User: The target is a carrier domain-containing protein from Gammaproteobacteria, possibly just one domain of it: MGLDAVEFIISIEKHYSITLPDEDLEGLAVVGNFVVYVANACEMQNGNEIEFEEVYETVKCFLYRDFNIPANEINLKSHFVNDLGMG

The starting binder is a nanobody: QVQLVESGGGSVQAGGSLRLSCAASGSTLSDYTVGWFRQAPGKEREGVAALIVKYDFAYYADSVKGRFTVSLDNAKNTVYLQMNSLKPEDTALYYCAADLRNRPQFFDDKRYDYWGQGTQVTVSA

Predicted starting complex, target first:
């Protein structure tokens, strides 16, 4: 996991007050799979039932804000490293 | 209100393939999440795959990832579950279901309002 990916994960963890263990992040290099995992972590860890689209919009917002990746270049099938360059 | 009818079930030997169909009527599937569930005898119903139709995004249970693929034929208002490299453990009654709210708990069957009748898949060793 590159430095950009670590910084991004930490931002998400802080935003939702959750923990995303490195072991669980293996195989979550695709945006849509990551969104699902984060939403489930919010419910499991904090009892916060959160909608898929809310997490997806937060992910897109952080990718633009912190990594200058335009929202129109992001879709749920995007690979963080291969498609979005966060390696 | 959407109505769902599954088809394409049958018997195959291990290693074989089947394609299940979930044909929808009454509404287009464009705003729905379509989930595929299965229930083996004596077991609880479990989620297998889901498609958020609006985003063309599929999510899979770990047990079927890499072997099963879900897709949409929008013109036919039909979702498919392509099942490859089938194992005896895949033997079950398979259901499709639809959820208008697109909730991320794709495999929580209590979140789905509309259900098909099921189609049997039997995989022999």

How does it sit?

Advisor: It engages through CDR2 and CDR3, with residues numbered sequentially rather than by an antibody scheme. The binder's Ile52, Tyr55, Phe57, Tyr59, Pro104 and Phe106 cover a largely nonpolar target patch including Val36, Ala39, Phe52 and Leu76. Its Arg111 pairs with target Glu43 and Glu49, and its Asp56 with target Lys77. All structures and binding effects here are computed, not measured.

User: What does threonine in place of the binder's Lys54 do?

Advisor: Predicted affinity is about the same. This CDR2 lysine only grazes target Glu53, so probably little is lost when threonine makes no lasting contact. The starting design remains the incumbent, the best so far, on which each step builds.

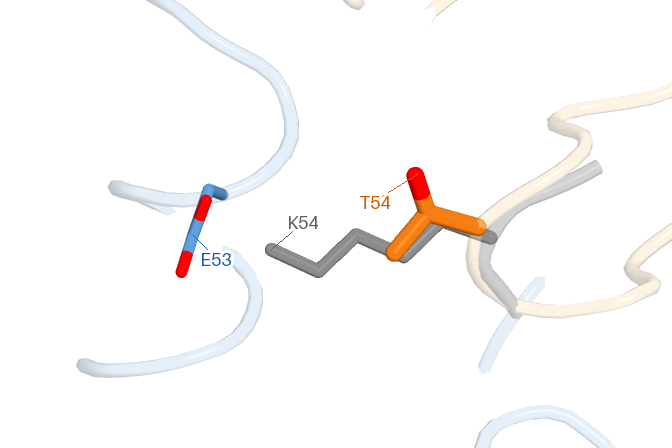
Threonine in place of Lys54 near target Glu53, with the old side chain gray, the new one orange and target residues blue. These views use one predicted model apiece and draw its polar contacts as dashes; some don't hold up in repeat predictions, and the text doesn't count them.

User: And asparagine in place of Pro104?

Advisor: Predicted binding hardly changes, so proline stays. This CDR3 proline rests against target Ala39, Glu51 and Phe52. Asparagine keeps Ala39 and hydrogen-bonds to the backbone of target Val36, perhaps offsetting the lost packing.

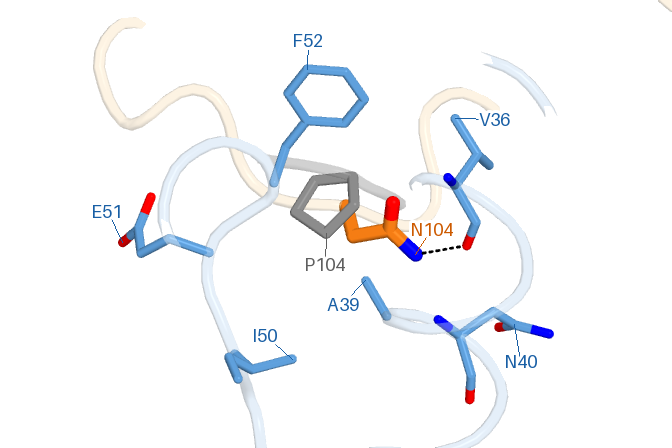
Asparagine in place of Pro104, with target Val36, Ala39, Glu51 and Phe52.

User: What about arginine in place of Tyr55 with methionine in place of Phe57?

Advisor: The pair is predicted to weaken binding greatly and is dropped. The original rings cover target Gly32, Phe52, Tyr56 and Leu76. The variant has no reliable pose, and neither substitution can be blamed individually.

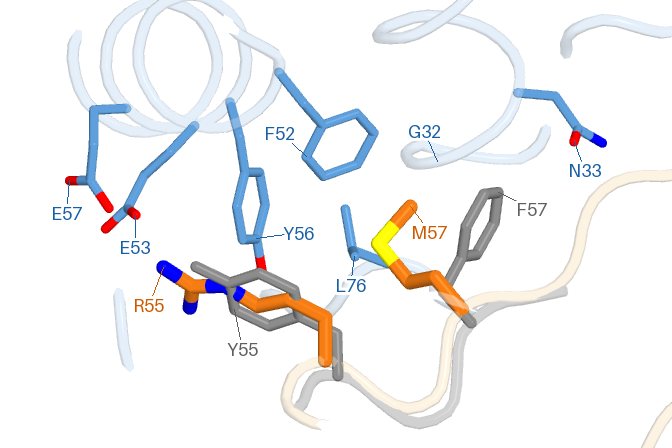
Arginine in place of Tyr55 and methionine in place of Phe57, laid onto the earlier pose near target Gly32, Phe52, Tyr56 and Leu76.

User: Arginine in place of Tyr59?

Advisor: Predicted affinity holds about level, and the incumbent stands. Tyrosine leans on target Val36, whereas arginine only brushes it and Asn33. A new salt bridge from binder Arg101 to target Glu49 may compensate.

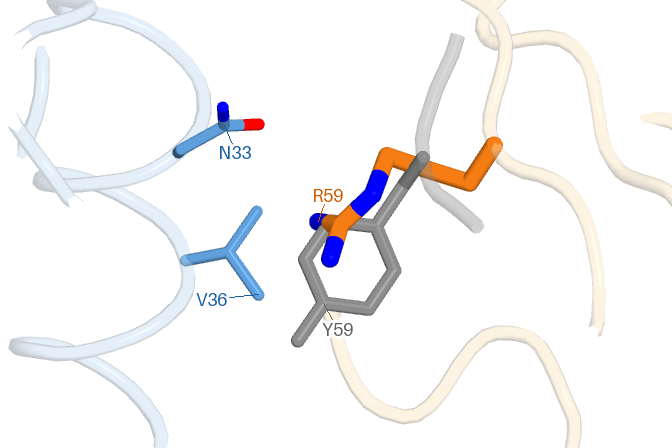
Arginine in place of Tyr59, with target Asn33 and Val36.

User: Lysine in place of Tyr59, together with leucine in place of Pro104?

Advisor: This variant is predicted to bind far more weakly and is discarded. It alters the residues against target Val36 and Ala39 at once, and its pose is too uncertain to show why that hurts.

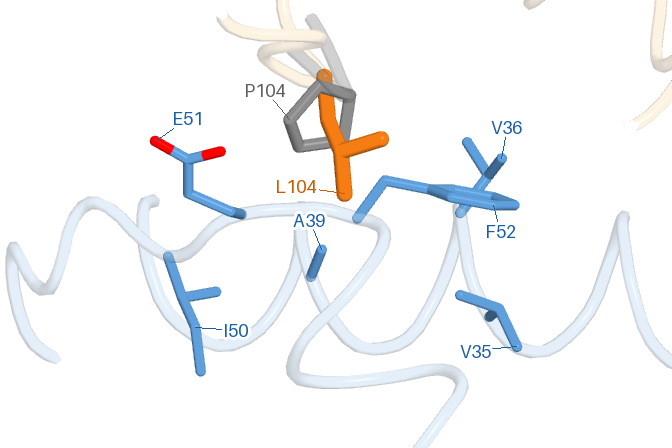
Leucine in place of Pro104, with target Val36, Ala39, Glu51 and Phe52.

User: How does lysine in place of Arg111 fare?

Advisor: Predicted affinity is higher, making this the incumbent. Arginine bridges to target Glu43 and Glu49, while lysine here bridges only to Glu43. Positive charge still faces the acidic patch, but the contacts don't explain the gain.

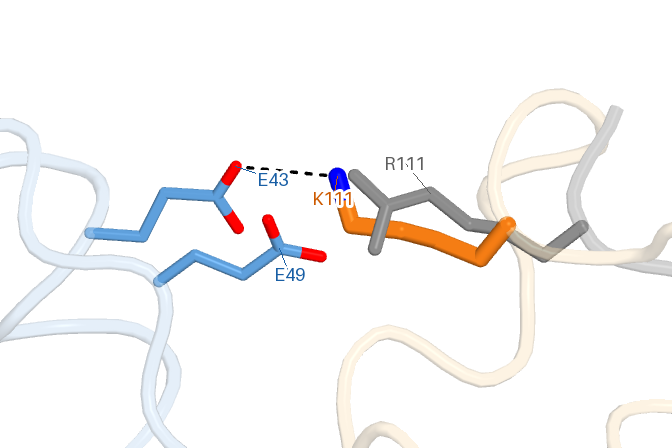
Lysine in place of Arg111, with target Glu43 and Glu49.

User: Serine in place of Tyr55?

Advisor: It is predicted to weaken binding, so tyrosine stays. Serine trades the ring's packing on target Phe52, Tyr56 and Leu76 for a hydrogen bond to Glu53. Binder Lys54 also loses the salt bridge it makes to that glutamate in the incumbent. In this setting, the exchange apparently doesn't pay.

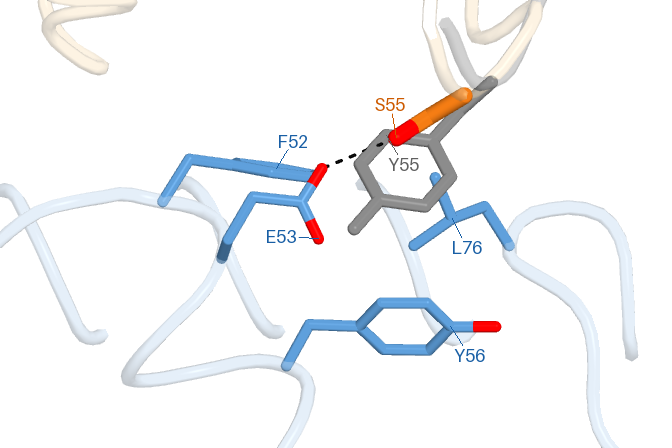
Serine in place of Tyr55, with target Phe52, Glu53, Tyr56 and Leu76.

User: Proline in place of Lys54, plus phenylalanine in place of Tyr59?

Advisor: Predicted affinity barely moves, and neither is kept. Proline gives up the salt bridge to target Glu53, while phenylalanine meets target Val36 as tyrosine does. That bridge and the hydroxyl seem dispensable, unless opposing effects cancel.

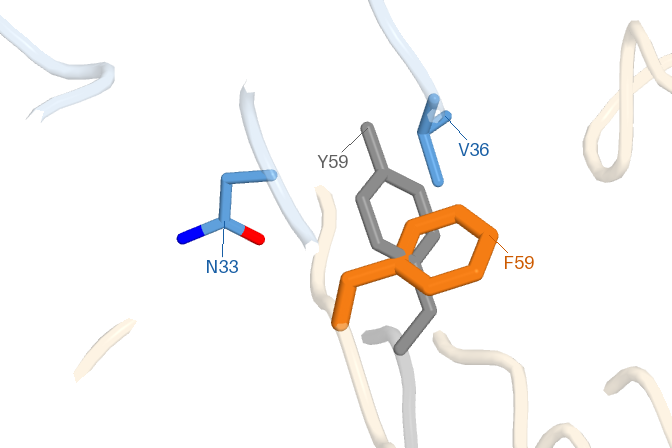
Phenylalanine in place of Tyr59, with target Asn33 and Val36.

User: Glutamine in place of Asp56 and asparagine in place of Lys111?

Advisor: Predicted affinity is lower, so the incumbent holds. At binder position 56, both residues now only skim target Lys77. Asparagine loses lysine's salt bridge to target Glu43, the likelier cause, though this step doesn't isolate it.

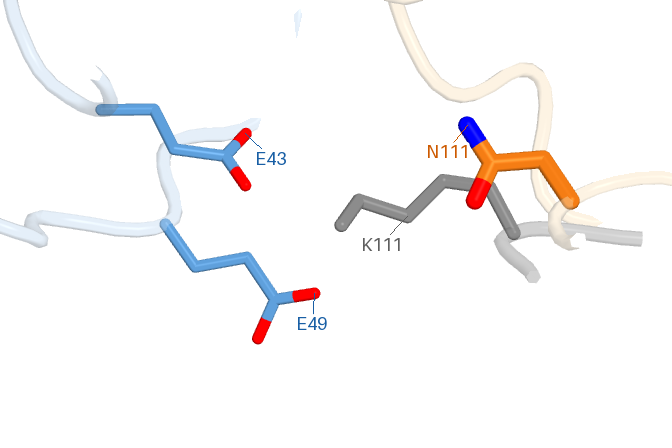
Asparagine in place of Lys111, with target Glu43 and Glu49.

User: What about leucine in place of Pro104 on its own?

Advisor: The variant is predicted to bind more weakly and is set aside. Proline's fit against target Ala39, Glu51 and Phe52 gives way to an uncertain pose. Since asparagine is tolerated, leucine's larger, nonpolar side chain may fit poorly.

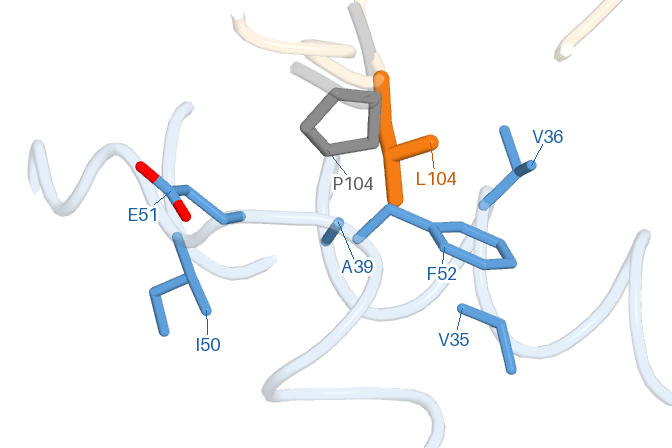
Leucine in place of Pro104, with target Ala39, Glu51 and Phe52.

User: Glutamate in place of Phe106?

Advisor: Predicted binding is roughly unchanged, and phenylalanine stays. The ring lies against target Val36 and Phe52, whereas glutamate rests on Asn40. Binder Pro104 picks up target Val36, and binder Asn102 gains a backbone hydrogen bond with target Phe52, which may make up the loss.

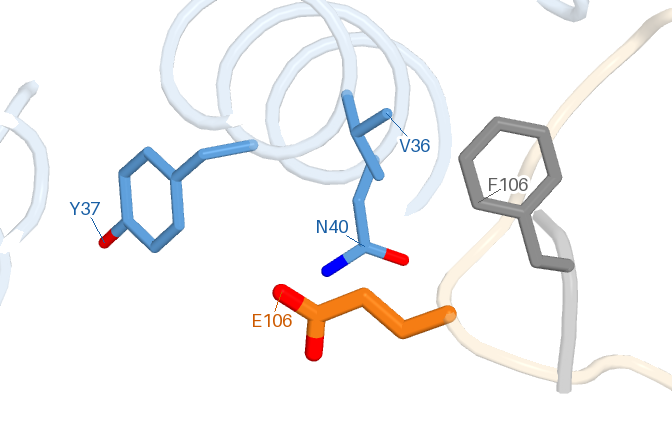
Glutamate in place of Phe106 near target Val36 and Asn40, with the old binder laid onto the new pose.

User: Phenylalanine in place of Tyr59 with tyrosine in place of Phe106?

Advisor: Together they are predicted to strengthen binding greatly, giving a new incumbent. Binder Phe59 keeps target Val36, while binder Tyr106 adds target Asn40 to Val36 and Phe52. Nearby, binder Gln105 shifts its hydrogen bond to that asparagine's backbone. A ring with a polar tip plausibly suits this border between nonpolar and polar surface, but the credit belongs to the pair.

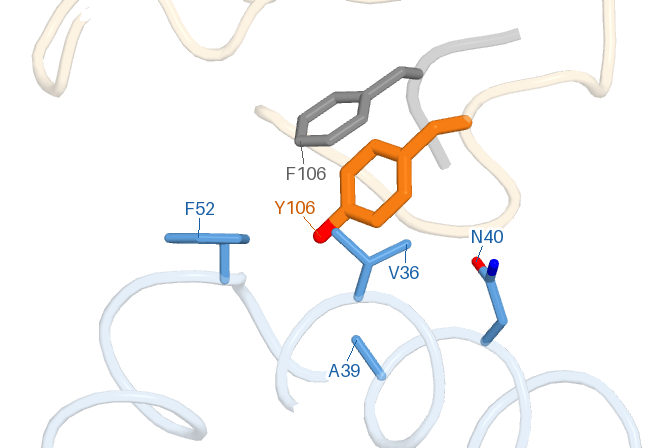
Tyrosine in place of Phe106, with target Val36, Ala39, Asn40 and Phe52.

User: Leucine in place of Ile52?

Advisor: Predicted affinity is far lower, so isoleucine stays. Both isomers pack against the target's Phe52, though binder Tyr106 loses target Asn40. Isoleucine's branching near the backbone may position the loops better, but the contacts hardly explain so large a drop.

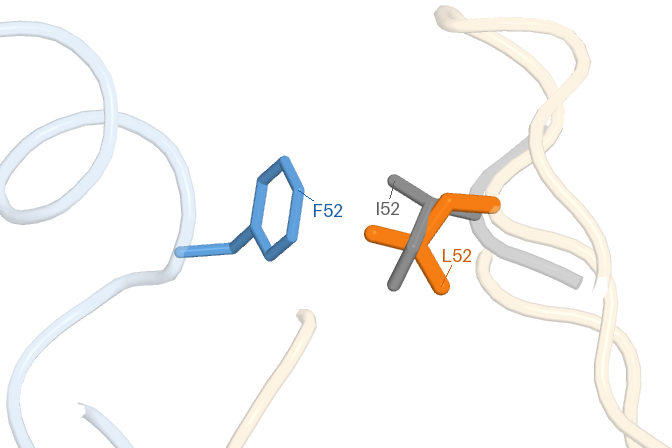
Leucine in place of Ile52, with target Phe52.

User: Proline in place of Tyr55 and isoleucine in place of Gln105?

Advisor: This combination is predicted to bind much more weakly and is not kept. It removes the ring over target Phe52, Tyr56 and Leu76, and the amide that hydrogen-bonds to target Asn40's backbone. Proline may also distort CDR2, but no dependable pose emerges to settle the cause.

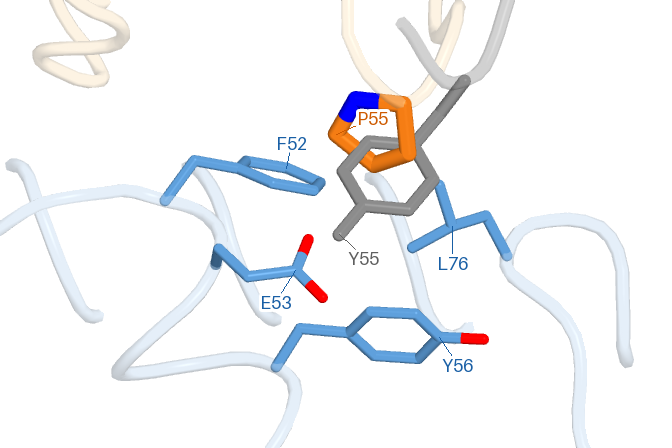
Proline in place of Tyr55, with target Phe52, Glu53, Tyr56 and Leu76.

User: Tryptophan in place of Tyr55, with arginine in place of Phe57?

Advisor: Predicted affinity is again far lower, leaving the incumbent in place. Binder Phe57 spans target Gly32, Asn33, Phe52 and Leu76, a mostly nonpolar surface that may suit arginine poorly. The pose is unreliable, however, and tryptophan's bulk could also be responsible.

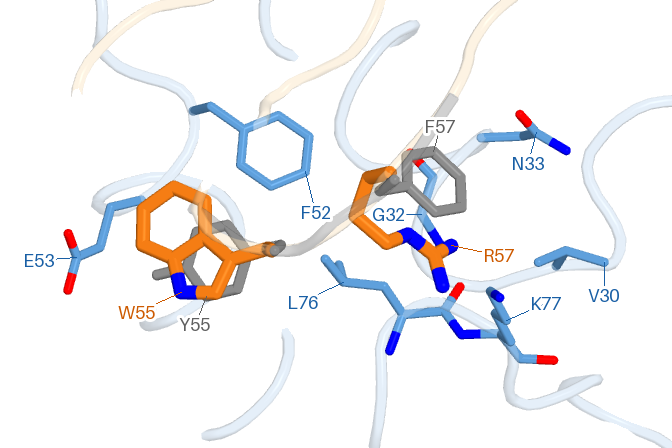
Tryptophan in place of Tyr55 and arginine in place of Phe57, laid onto the earlier pose near target Gly32, Asn33, Phe52 and Leu76.

User: Glycine in place of Pro104 and arginine in place of Tyr106?

Advisor: These are predicted to weaken binding sharply and are dropped. Glycine loses proline's hold on target Ala39, Asn40 and Glu43, while arginine leaves Val36 and Phe52 and scarcely reaches Asn40. Binder Asp108 also ends up near target Glu43, where like charges may repel.

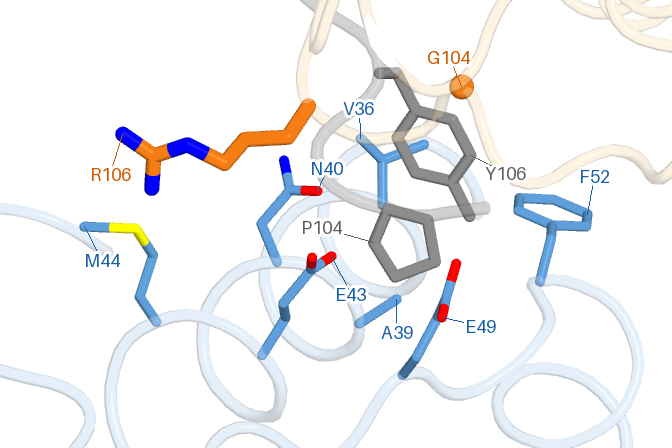
Arginine in place of Tyr106 and glycine in place of Pro104, with target Val36, Ala39, Asn40, Glu43 and Phe52.

User: What does serine in place of Tyr55 do in the present incumbent?

Advisor: This time the design is predicted to bind more tightly, and it becomes the incumbent. Serine again hydrogen-bonds to target Glu53 at the expense of binder Lys54's salt bridge, but now retains contact with target Phe52. Binder Phe57 also gains target Val36. The binder's Phe59 and Tyr106 may support a fit that no longer needs the large ring.

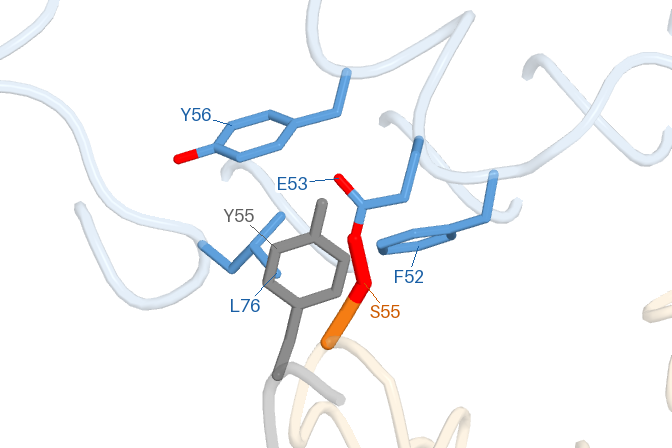
Serine in place of Tyr55, with target Phe52, Glu53, Tyr56 and Leu76.

User: Glycine in place of Pro104 with tryptophan in place of Tyr106?

Advisor: Predicted affinity is lower, so neither is adopted. Tyrosine here contacts only target Val36, and tryptophan adds Ala39, Asn40 and Phe52. Glycine, though, merely skims the surface where proline meets target Ala39, Glu43 and Glu49. Lost packing or a looser loop may outweigh the larger ring's reach, but the substitutions aren't tested separately.

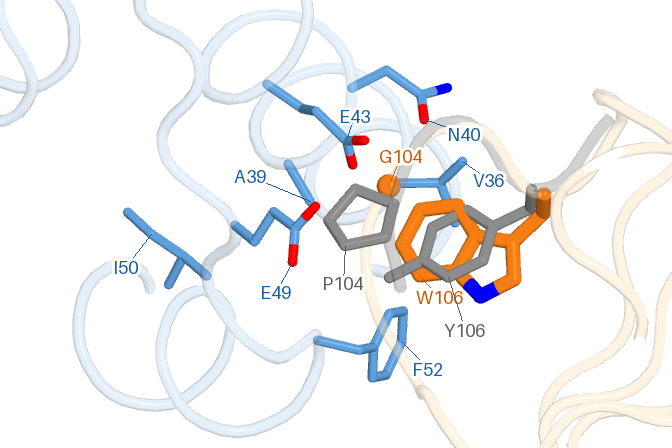
Tryptophan in place of Tyr106 and glycine in place of Pro104, with target Val36, Ala39, Asn40, Glu43, Glu49 and Phe52.

User: Which design is best overall?

Advisor: The one carrying Ser55, Phe59, Tyr106 and Lys111: QVQLVESGGGSVQAGGSLRLSCAASGSTLSDYTVGWFRQAPGKEREGVAALIVKSDFAFYADSVKGRFTVSLDNAKNTVYLQMNSLKPEDTALYYCAADLRNRPQYFDDKKYDYWGQGTQVTVSA

It has a confidently modelled interface and is predicted to bind far more tightly than the start.

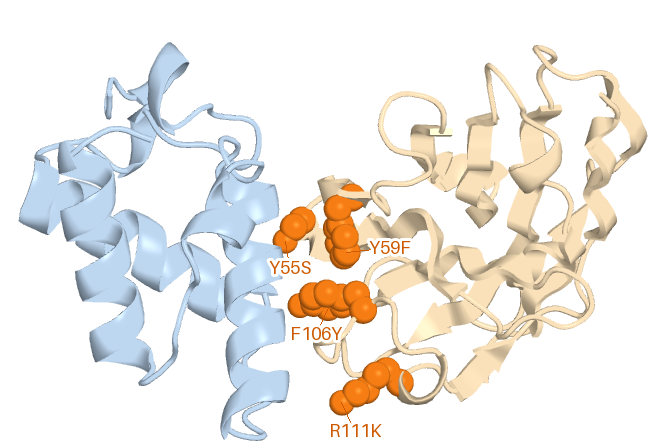
The whole final complex, with the target pale blue, the binder pale orange and side chains that differ from the start as orange spheres.

User: What does this target want from a binder?

Advisor: The predictions favor nonpolar cover for target Val36, Phe52 and Leu76, supplied by the binder's Ile52, Phe57 and paired Phe59 and Tyr106. With that pair present, they prefer a small hydrogen-bonding serine at binder position 55, facing target Glu53. In CDR3, they support keeping compact Pro104 against target Ala39, polar Gln105 beside target Asn40, and positive Lys111, which pairs with target Glu43 and Glu49 in the final design.

They argue against leucine at binder positions 52 or 104. Combinations that put glycine at 104, replace Phe57 or remove the charge at 111 also fare worse, though individual blame is uncertain. Above all, they favor judging each substitution in context, since the same serine lowers predicted affinity in one design and raises it in another.